# Nanobody mutations against an aminoacyl-tRNA synthetase anticodon-binding domain

The starting design was a 124-residue nanobody modelled against a loop and the adjoining helices of its target, an aminoacyl-tRNA synthetase class I anticodon-binding domain-containing protein from a Dehalococcoidales bacterium. All structures and mutational effects described here came from computation, and none was measured in the laboratory.

Target sequence: MSTTVNALEKTLGCLKGSESFDHDSLEQSLRPLAEELGLKAGQLFGAIRVAVTGLTVSPPLFETMMVLGRKKCLERLEKAITKLSCMEK

Starting nanobody: EVQLVESGGGLVQPGGSLRLSCAASGRTFGTLMMGWYRQAPGKGRELVAGILVIDGDTGYADSVKGRFTISRDNAKNTLYLQMNSLRPEDTAVYYCAFYQRKPTLLRPTTVSYWGQGTLVTVSS

Here is the predicted structure of the unmutated complex.
Amino acid sequence: MSTTVNALEKTLGCLKGSESFDHDSLEQSLRPLAEELGLKAGQLFGAIRVAVTGLTVSPPLFETMMVLGRKKCLERLEKAITKLSCMEK
Amino acid sequence: EVQLVESGGGLVQPGGSLRLSCAASGRTFGTLMMGWYRQAPGKGRELVAGILVIDGDTGYADSVKGRFTISRDNAKNTLYLQMNSLRPEDTAVYYCAFYQRKPTLLRPTTVSYWGQGTLVTVSS
């Protein structure tokens, strides 16, 4: 399992457990996760950005996620994890 | 660059309605997301409603869902926020924001543009 796949799986778990899906709640959940994984925040957030938007450059990540909504963000994370896991065979 | 001018703020009683407008002039090409933010006294600025341009997806803060509606008129380059069932806690300065891709090949980034803000006061 690659560092990216592991990071996205942990992100998925974190977001499934969250009560709110706004900037402050997302930051409070995901910034400590980056620290736990031994990643810089930008490394984790960059991976999430690509997974949920398909882009390396986007509007602010957490606001973008709020506009996309919880359901779309979770679906896109799951698809990214599946795709990356298959490529690593 | 784009210039943004908000209008439509004012004083309204609880339960009332207001419609905010944000007129955009200048370069609107490359806009990725548009939104309405608000800043209550002593608090940080928070996104209350947004539109992702590519797919037209809209999203709202939990505190305004069902009461506020974001929309746009592409022909007039105008973003709107319809605010219904207003509450005292909606009192804030409301800002329009556009996020645009910076047109550079060396280091692509997103630049934000903001209006001056329009005050909404909800009070009896």

Numbering runs sequentially along each chain and follows no antibody scheme. On the target loop, Pro59 lay against the nanobody's Leu32 and Met33 (CDR1) and Tyr99 (CDR3), with Tyr99 also reaching target Pro60. CDR3 Thr110 rested on target Ser58 and hydrogen-bonded to its backbone.

On the helices, framework Tyr37 and Leu47 met target Glu63, and Leu47 also met Met66. In CDR2, Leu52 covered target Thr64, Val67 and Leu68, while Asp57 formed a salt bridge with target Lys72. Each trial mutated the running best, initially this design, and was judged against it.

## Margins of the contact surface

In trial 1, the CDR3 mutation P108Y was predicted to be harmless. Tyrosine, like proline, only grazed target Val57, so the ring apparently found little to cover. Nanobody Met33 gained contact with target Val67, but the starting design remained the running best.

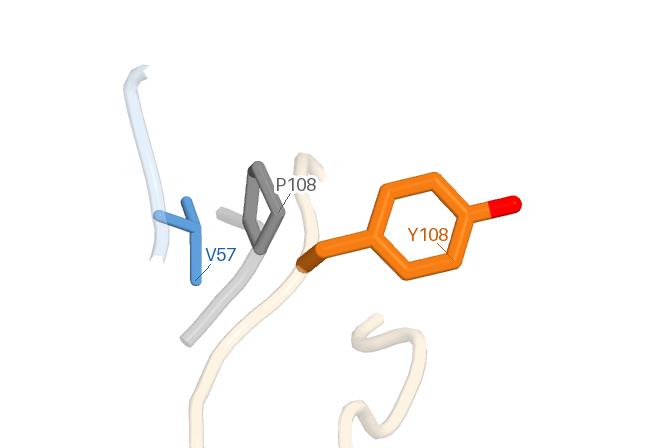
P108Y beside target Val57, with the old side chain gray, the new one orange and target residues blue. The close-ups each come from a single predicted structure, whose polar contacts are dashed; only those that persist from model to model count as bonds in the text.

Trial 2 combined M33N, G50S, G59Y and T109A, and was predicted to be severely harmful. No reliable binding pose emerged. Previously, Met33 had rested on target Pro59, Thr109 had brushed target Val57, and the two CDR2 glycines had skimmed target Val67. Lost hydrophobic contact or crowding at the glycines could have been responsible, but the mutations were not separated.

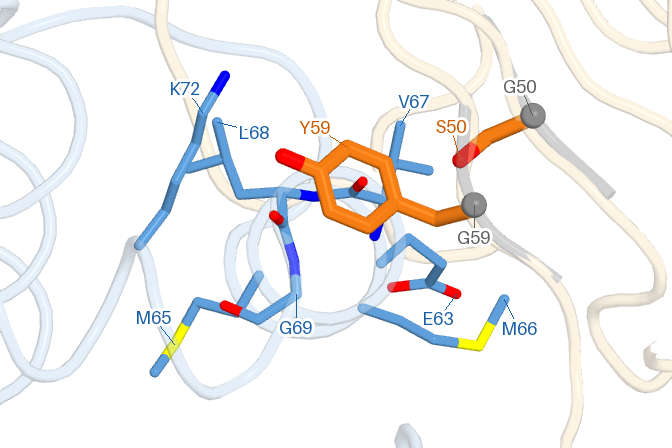
G59Y and G50S laid onto the earlier pose, near target Glu63, Met66, Val67 and Leu68.

## CDR2 and the target helices

D57Y, in trial 3, was predicted to be harmless and was not kept. The salt bridge to target Lys72 gave way to a hydrogen bond with that lysine and packing against both it and Leu68. The exchange seemed roughly even, suggesting that nanobody position 57 did not require a charge.

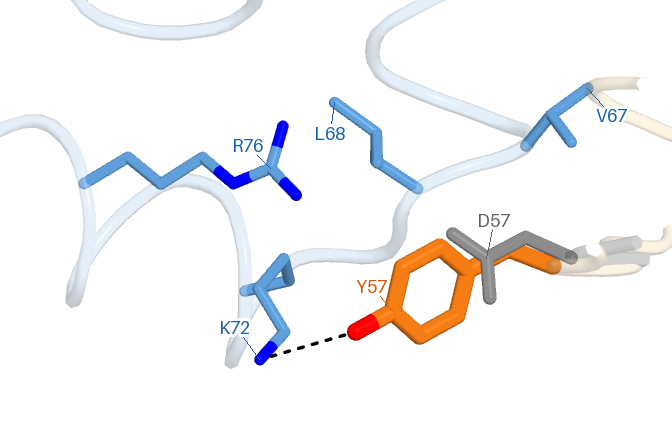
D57Y among target Val67, Leu68, Lys72 and Arg76.

Trial 4 paired D55E with D57I, a combination predicted to be helpful, and it became the running best. Nanobody Asp55 had scarcely reached target Arg76, whereas the longer glutamate formed a salt bridge with it. Ile57 gave up the bridge to target Lys72 and nestled against that residue and Leu68. Isoleucine plausibly suited leucine and the hydrocarbon stem of lysine, although credit belonged to the pair.

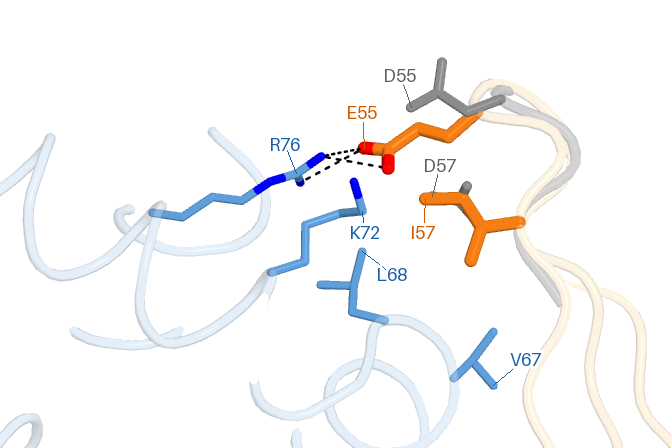
D57I and D55E facing target Leu68, Lys72 and Arg76.

The prediction for E55L in trial 5 was harmful, so glutamate stayed. Leucine lost the salt bridge and made only glancing contact with target Leu68 and Arg76, probably too little to replace the charge pairing. Across the interface, target Ser58 gained packing from nanobody Leu32 and lost it from Thr110.

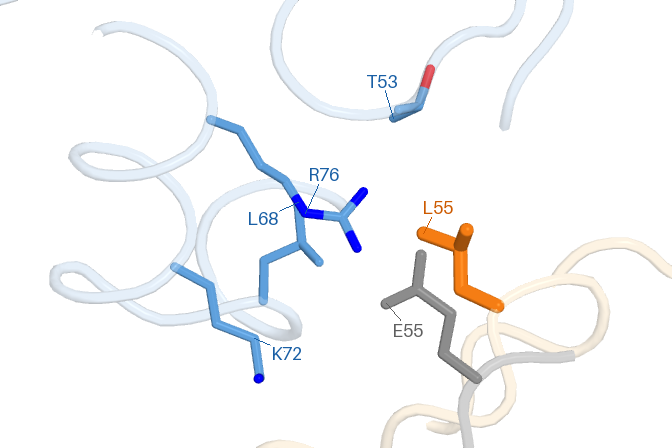
E55L near target Leu68, Lys72 and Arg76.

In trial 6, G50H with G59P was predicted to be severely harmful, and the variant could not be placed on the target with confidence. Both glycines had lain close to target Val67, and Gly59 also to Met66. Histidine adds bulk and proline restricts the backbone, so either might have disturbed this close approach or the nanobody's fold. As in trial 2, the two glycines changed together.

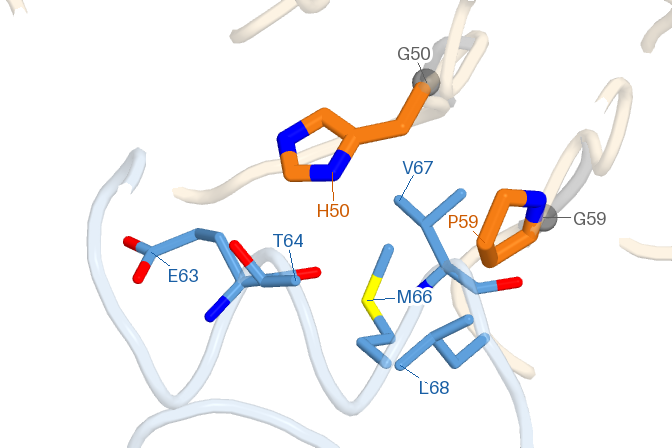
G50H and G59P superimposed on the earlier pose, by target Glu63, Met66 and Val67.

## The target loop and the basic patch

Trial 7 introduced L32I, R101M, P108E and T110D, which together were predicted to be harmful and were discarded. Ile32 preserved the contact with target Pro59, and nanobody residue 101 merely shifted its light touch from target Leu55 to Val57. Neither Glu108 nor Asp110 held a lasting contact. Losing Thr110's hydrogen bond and packing at target Ser58 was a plausible cause, though not an isolated one.

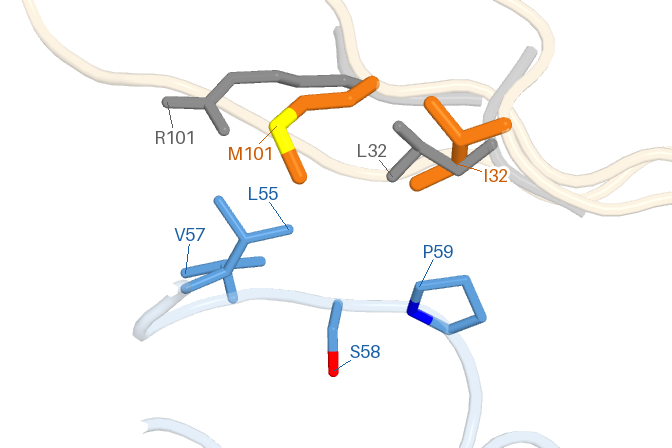
L32I and R101M along target Leu55, Val57, Ser58 and Pro59.

Reversing a CDR2 charge with E55R, in trial 8, was predicted to be harmful. In place of the salt bridge, a positive side chain now sat near target Lys72 and Arg76, where repulsion was likely. Nanobody Leu52 also lost contact with target Thr64. Taken with the leucine result, this pointed to a preference for an acid, and Glu55 was retained.

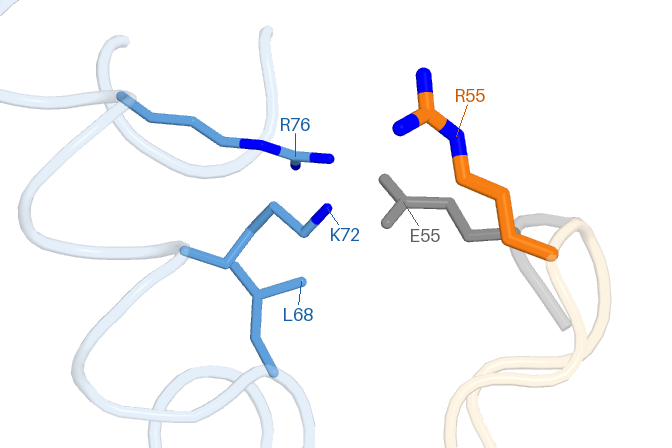
E55R next to target Leu68, Lys72 and Arg76.

T110V was predicted to be helpful in trial 9 and entered the running best. Valine has nearly the shape of threonine, with a methyl replacing the hydroxyl. The hydrogen bond to the backbone of target Ser58 disappeared, but packing now extended over both Ser58 and Val57. The added nonpolar contact appeared to be worth more than the bond.

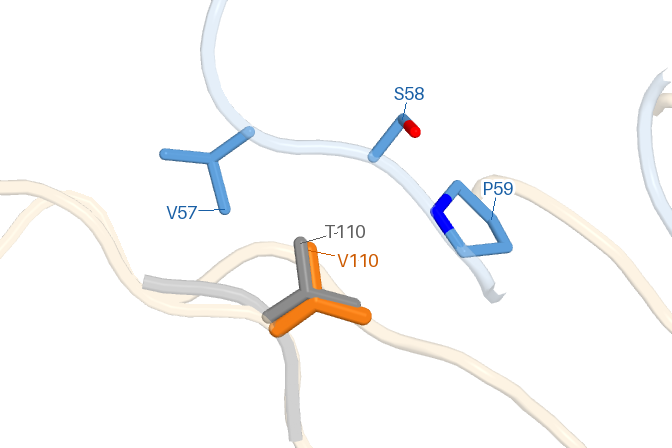
T110V against target Val57, Ser58 and Pro59.

Trial 10 trimmed a CDR3 side chain with L105G, which was predicted to be harmless. Neither residue engaged the target consistently, which probably explained the indifference. The running best kept its leucine.

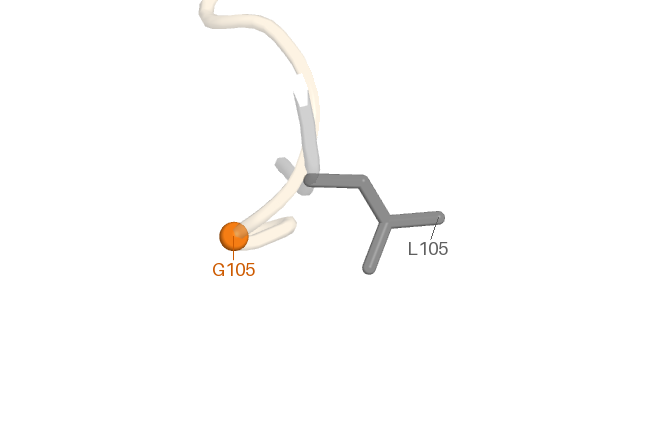
L105G, with no target residue close enough to be drawn.

For trial 11, the CDR2 mutation I57W was predicted to be harmful and was dropped. Tryptophan still met target Leu68 but lost the contact that isoleucine had made with Lys72. Because tyrosine had earlier reached both, the difficulty was probably the size or shape of the double ring rather than aromatic character itself.

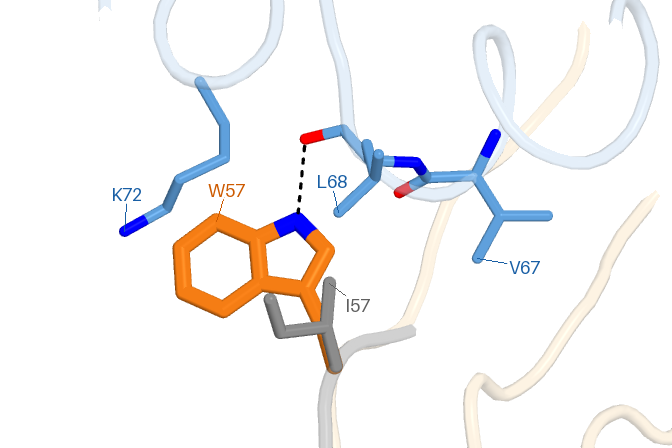
I57W near target Val67, Leu68 and Lys72.

V110K, in trial 12, was predicted to be harmful, leaving valine in place. Lysine lay against target Pro59 instead of Val57 and Ser58, and a new contact between nanobody Ile57 and target Val67 did not compensate. A long, charged side chain seemed a poor match for the patch that compact valine had covered.

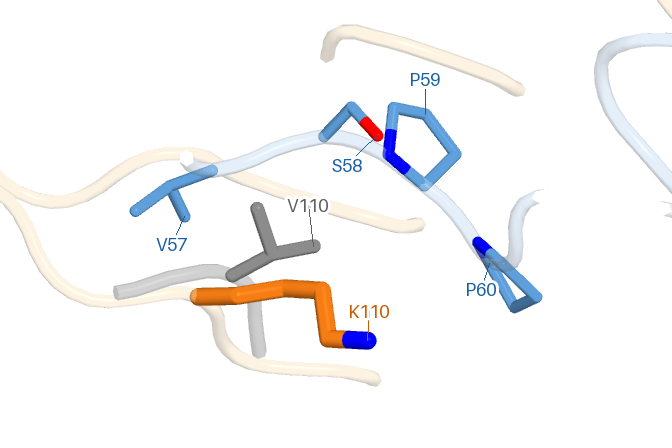
V110K alongside target Val57, Ser58, Pro59 and Pro60.

## The CDR loops across both target surfaces

Trial 13 added two acids, T58D in CDR2 and P108D in CDR3, with a combined effect predicted to be harmless. Like their predecessors, nanobody Asp58 only brushed target Val67 and Asp108 only brushed target Val57, and neither found a charged partner. Nanobody Glu55 picked up contact with target Leu68, but the running best was unchanged.

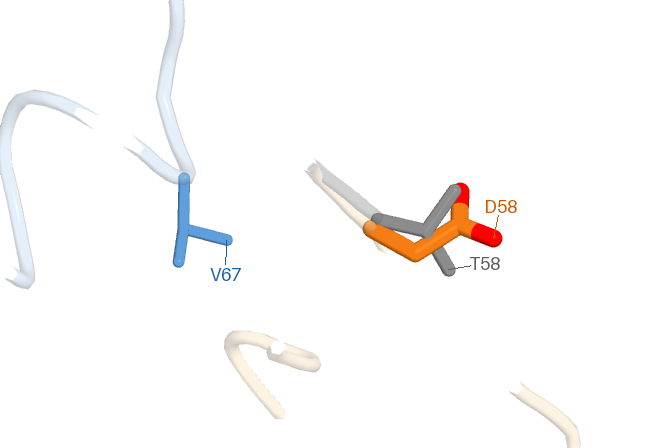
T58D beside target Val67.

In trial 14, L52I, E55D, P103R and T109V were together predicted to be helpful, and all were carried forward. Ile52 kept target Val67 and Leu68 but released Thr64, and Asp55 maintained the salt bridge to target Arg76 despite its shorter reach. Nanobody residue 103 remained without a stable contact, and residue 109 still just grazed target Val57. Nanobody Leu32 newly reached target Leu55. These modest shifts did not clearly explain the gain.

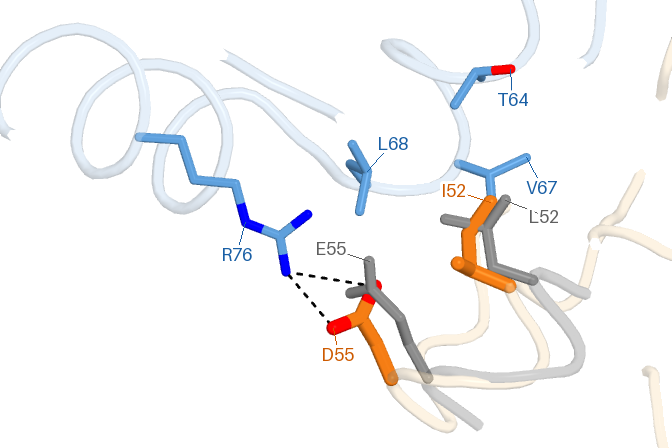
L52I and E55D facing target Thr64, Val67, Leu68 and Arg76.

Restoring glutamate with D55E in trial 15 was predicted to be harmless, and aspartate stayed. The bridge to target Arg76 persisted, while nanobody Leu32 lost its contact with target Leu55. Either acid therefore served in this background, implying that the preceding gain came mainly from among the other three mutations.

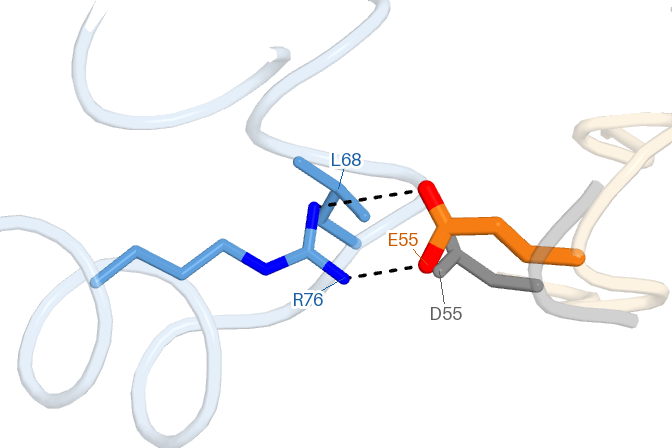
D55E near target Leu68 and Arg76.

Trial 16 tested R101L in CDR3, which was predicted to be harmless and was not adopted. Arginine had no persistent target contact in the running best, and leucine only skimmed target Val57, apparently too lightly to matter.

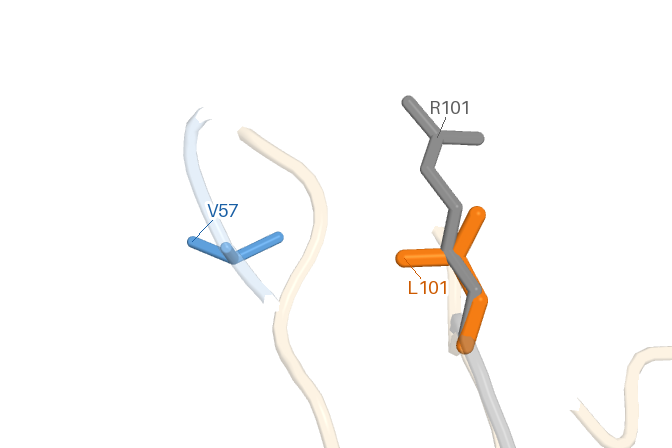
R101L near target Val57.

The set of L32M, M33L, P108I and V110A in trial 17 was predicted to be harmful and was rejected. Both CDR1 residues stayed on target Pro59, although residue 32 traded target Leu55 for Ser58. Ile108 made fuller contact with target Val57, whereas Ala110 retained only a faint touch on Val57 and Ser58. Shrinking residue 110 may have contributed, but no variant tested it alone.

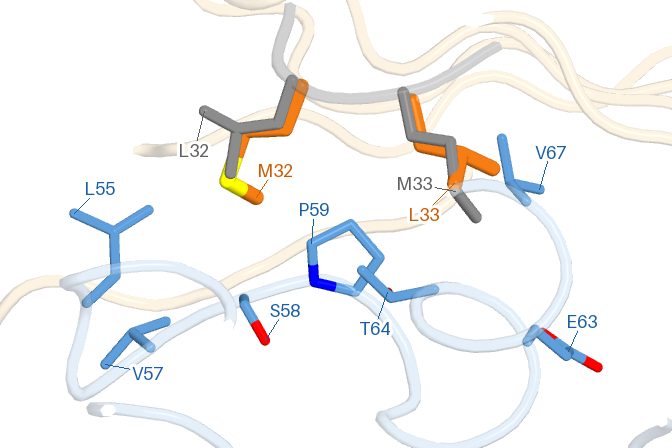
L32M and M33L near target Leu55, Ser58, Pro59 and Val67.

## The overall best design

The design from trial 14 was the overall best, with a confidently modelled interface and a large predicted improvement over the start. It carried L52I, D57I, P103R, T109V and T110V, while position 55 had returned to aspartate. Its framework Tyr37 also hydrogen-bonded to target Glu63.

Final nanobody: EVQLVESGGGLVQPGGSLRLSCAASGRTFGTLMMGWYRQAPGKGRELVAGIIVIDGITGYADSVKGRFTISRDNAKNTLYLQMNSLRPEDTAVYYCAFYQRKRTLLRPVVVSYWGQGTLVTVSS

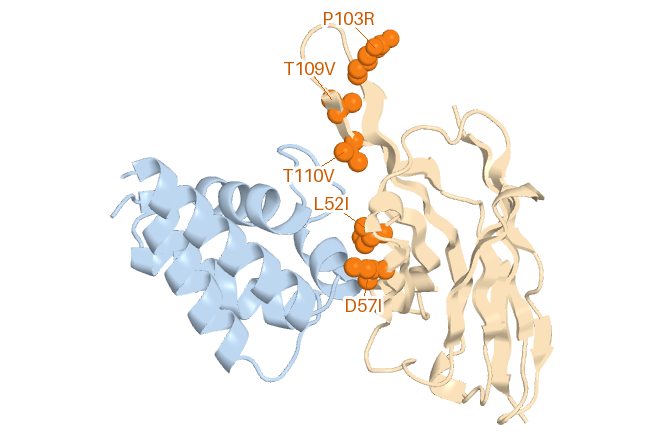
The final complex, with the target pale blue, the nanobody pale orange and side chains that differ from the start as orange spheres.

## What the target wants from a binder

On the helical side, the predictions favored an acid at nanobody position 55, opposite target Arg76. Aspartate and glutamate both served, whereas leucine and arginine were unfavorable. They also favored medium-sized aliphatic residues at nanobody position 52, over target Val67 and Leu68, and at position 57, over Leu68 and Lys72, where isoleucine outperformed tryptophan.

On the target loop, the clearest preference was for a compact, nonpolar valine at nanobody position 110, covering target Val57 and Ser58. It surpassed both threonine and lysine. Nanobody Leu32, Met33 and Tyr99 surrounded target Pro59, and framework Tyr37 and Leu47 met target Glu63, but none of these was tested individually. Nanobody positions 101, 105 and 108 tolerated single substitutions without benefit.

The predictions argued against positive charge at nanobody position 55, a very bulky ring at 57 and a long, charged side chain at 110. They also favored leaving nanobody Gly50 and Gly59 intact, since both variants that replaced the pair lost a dependable pose.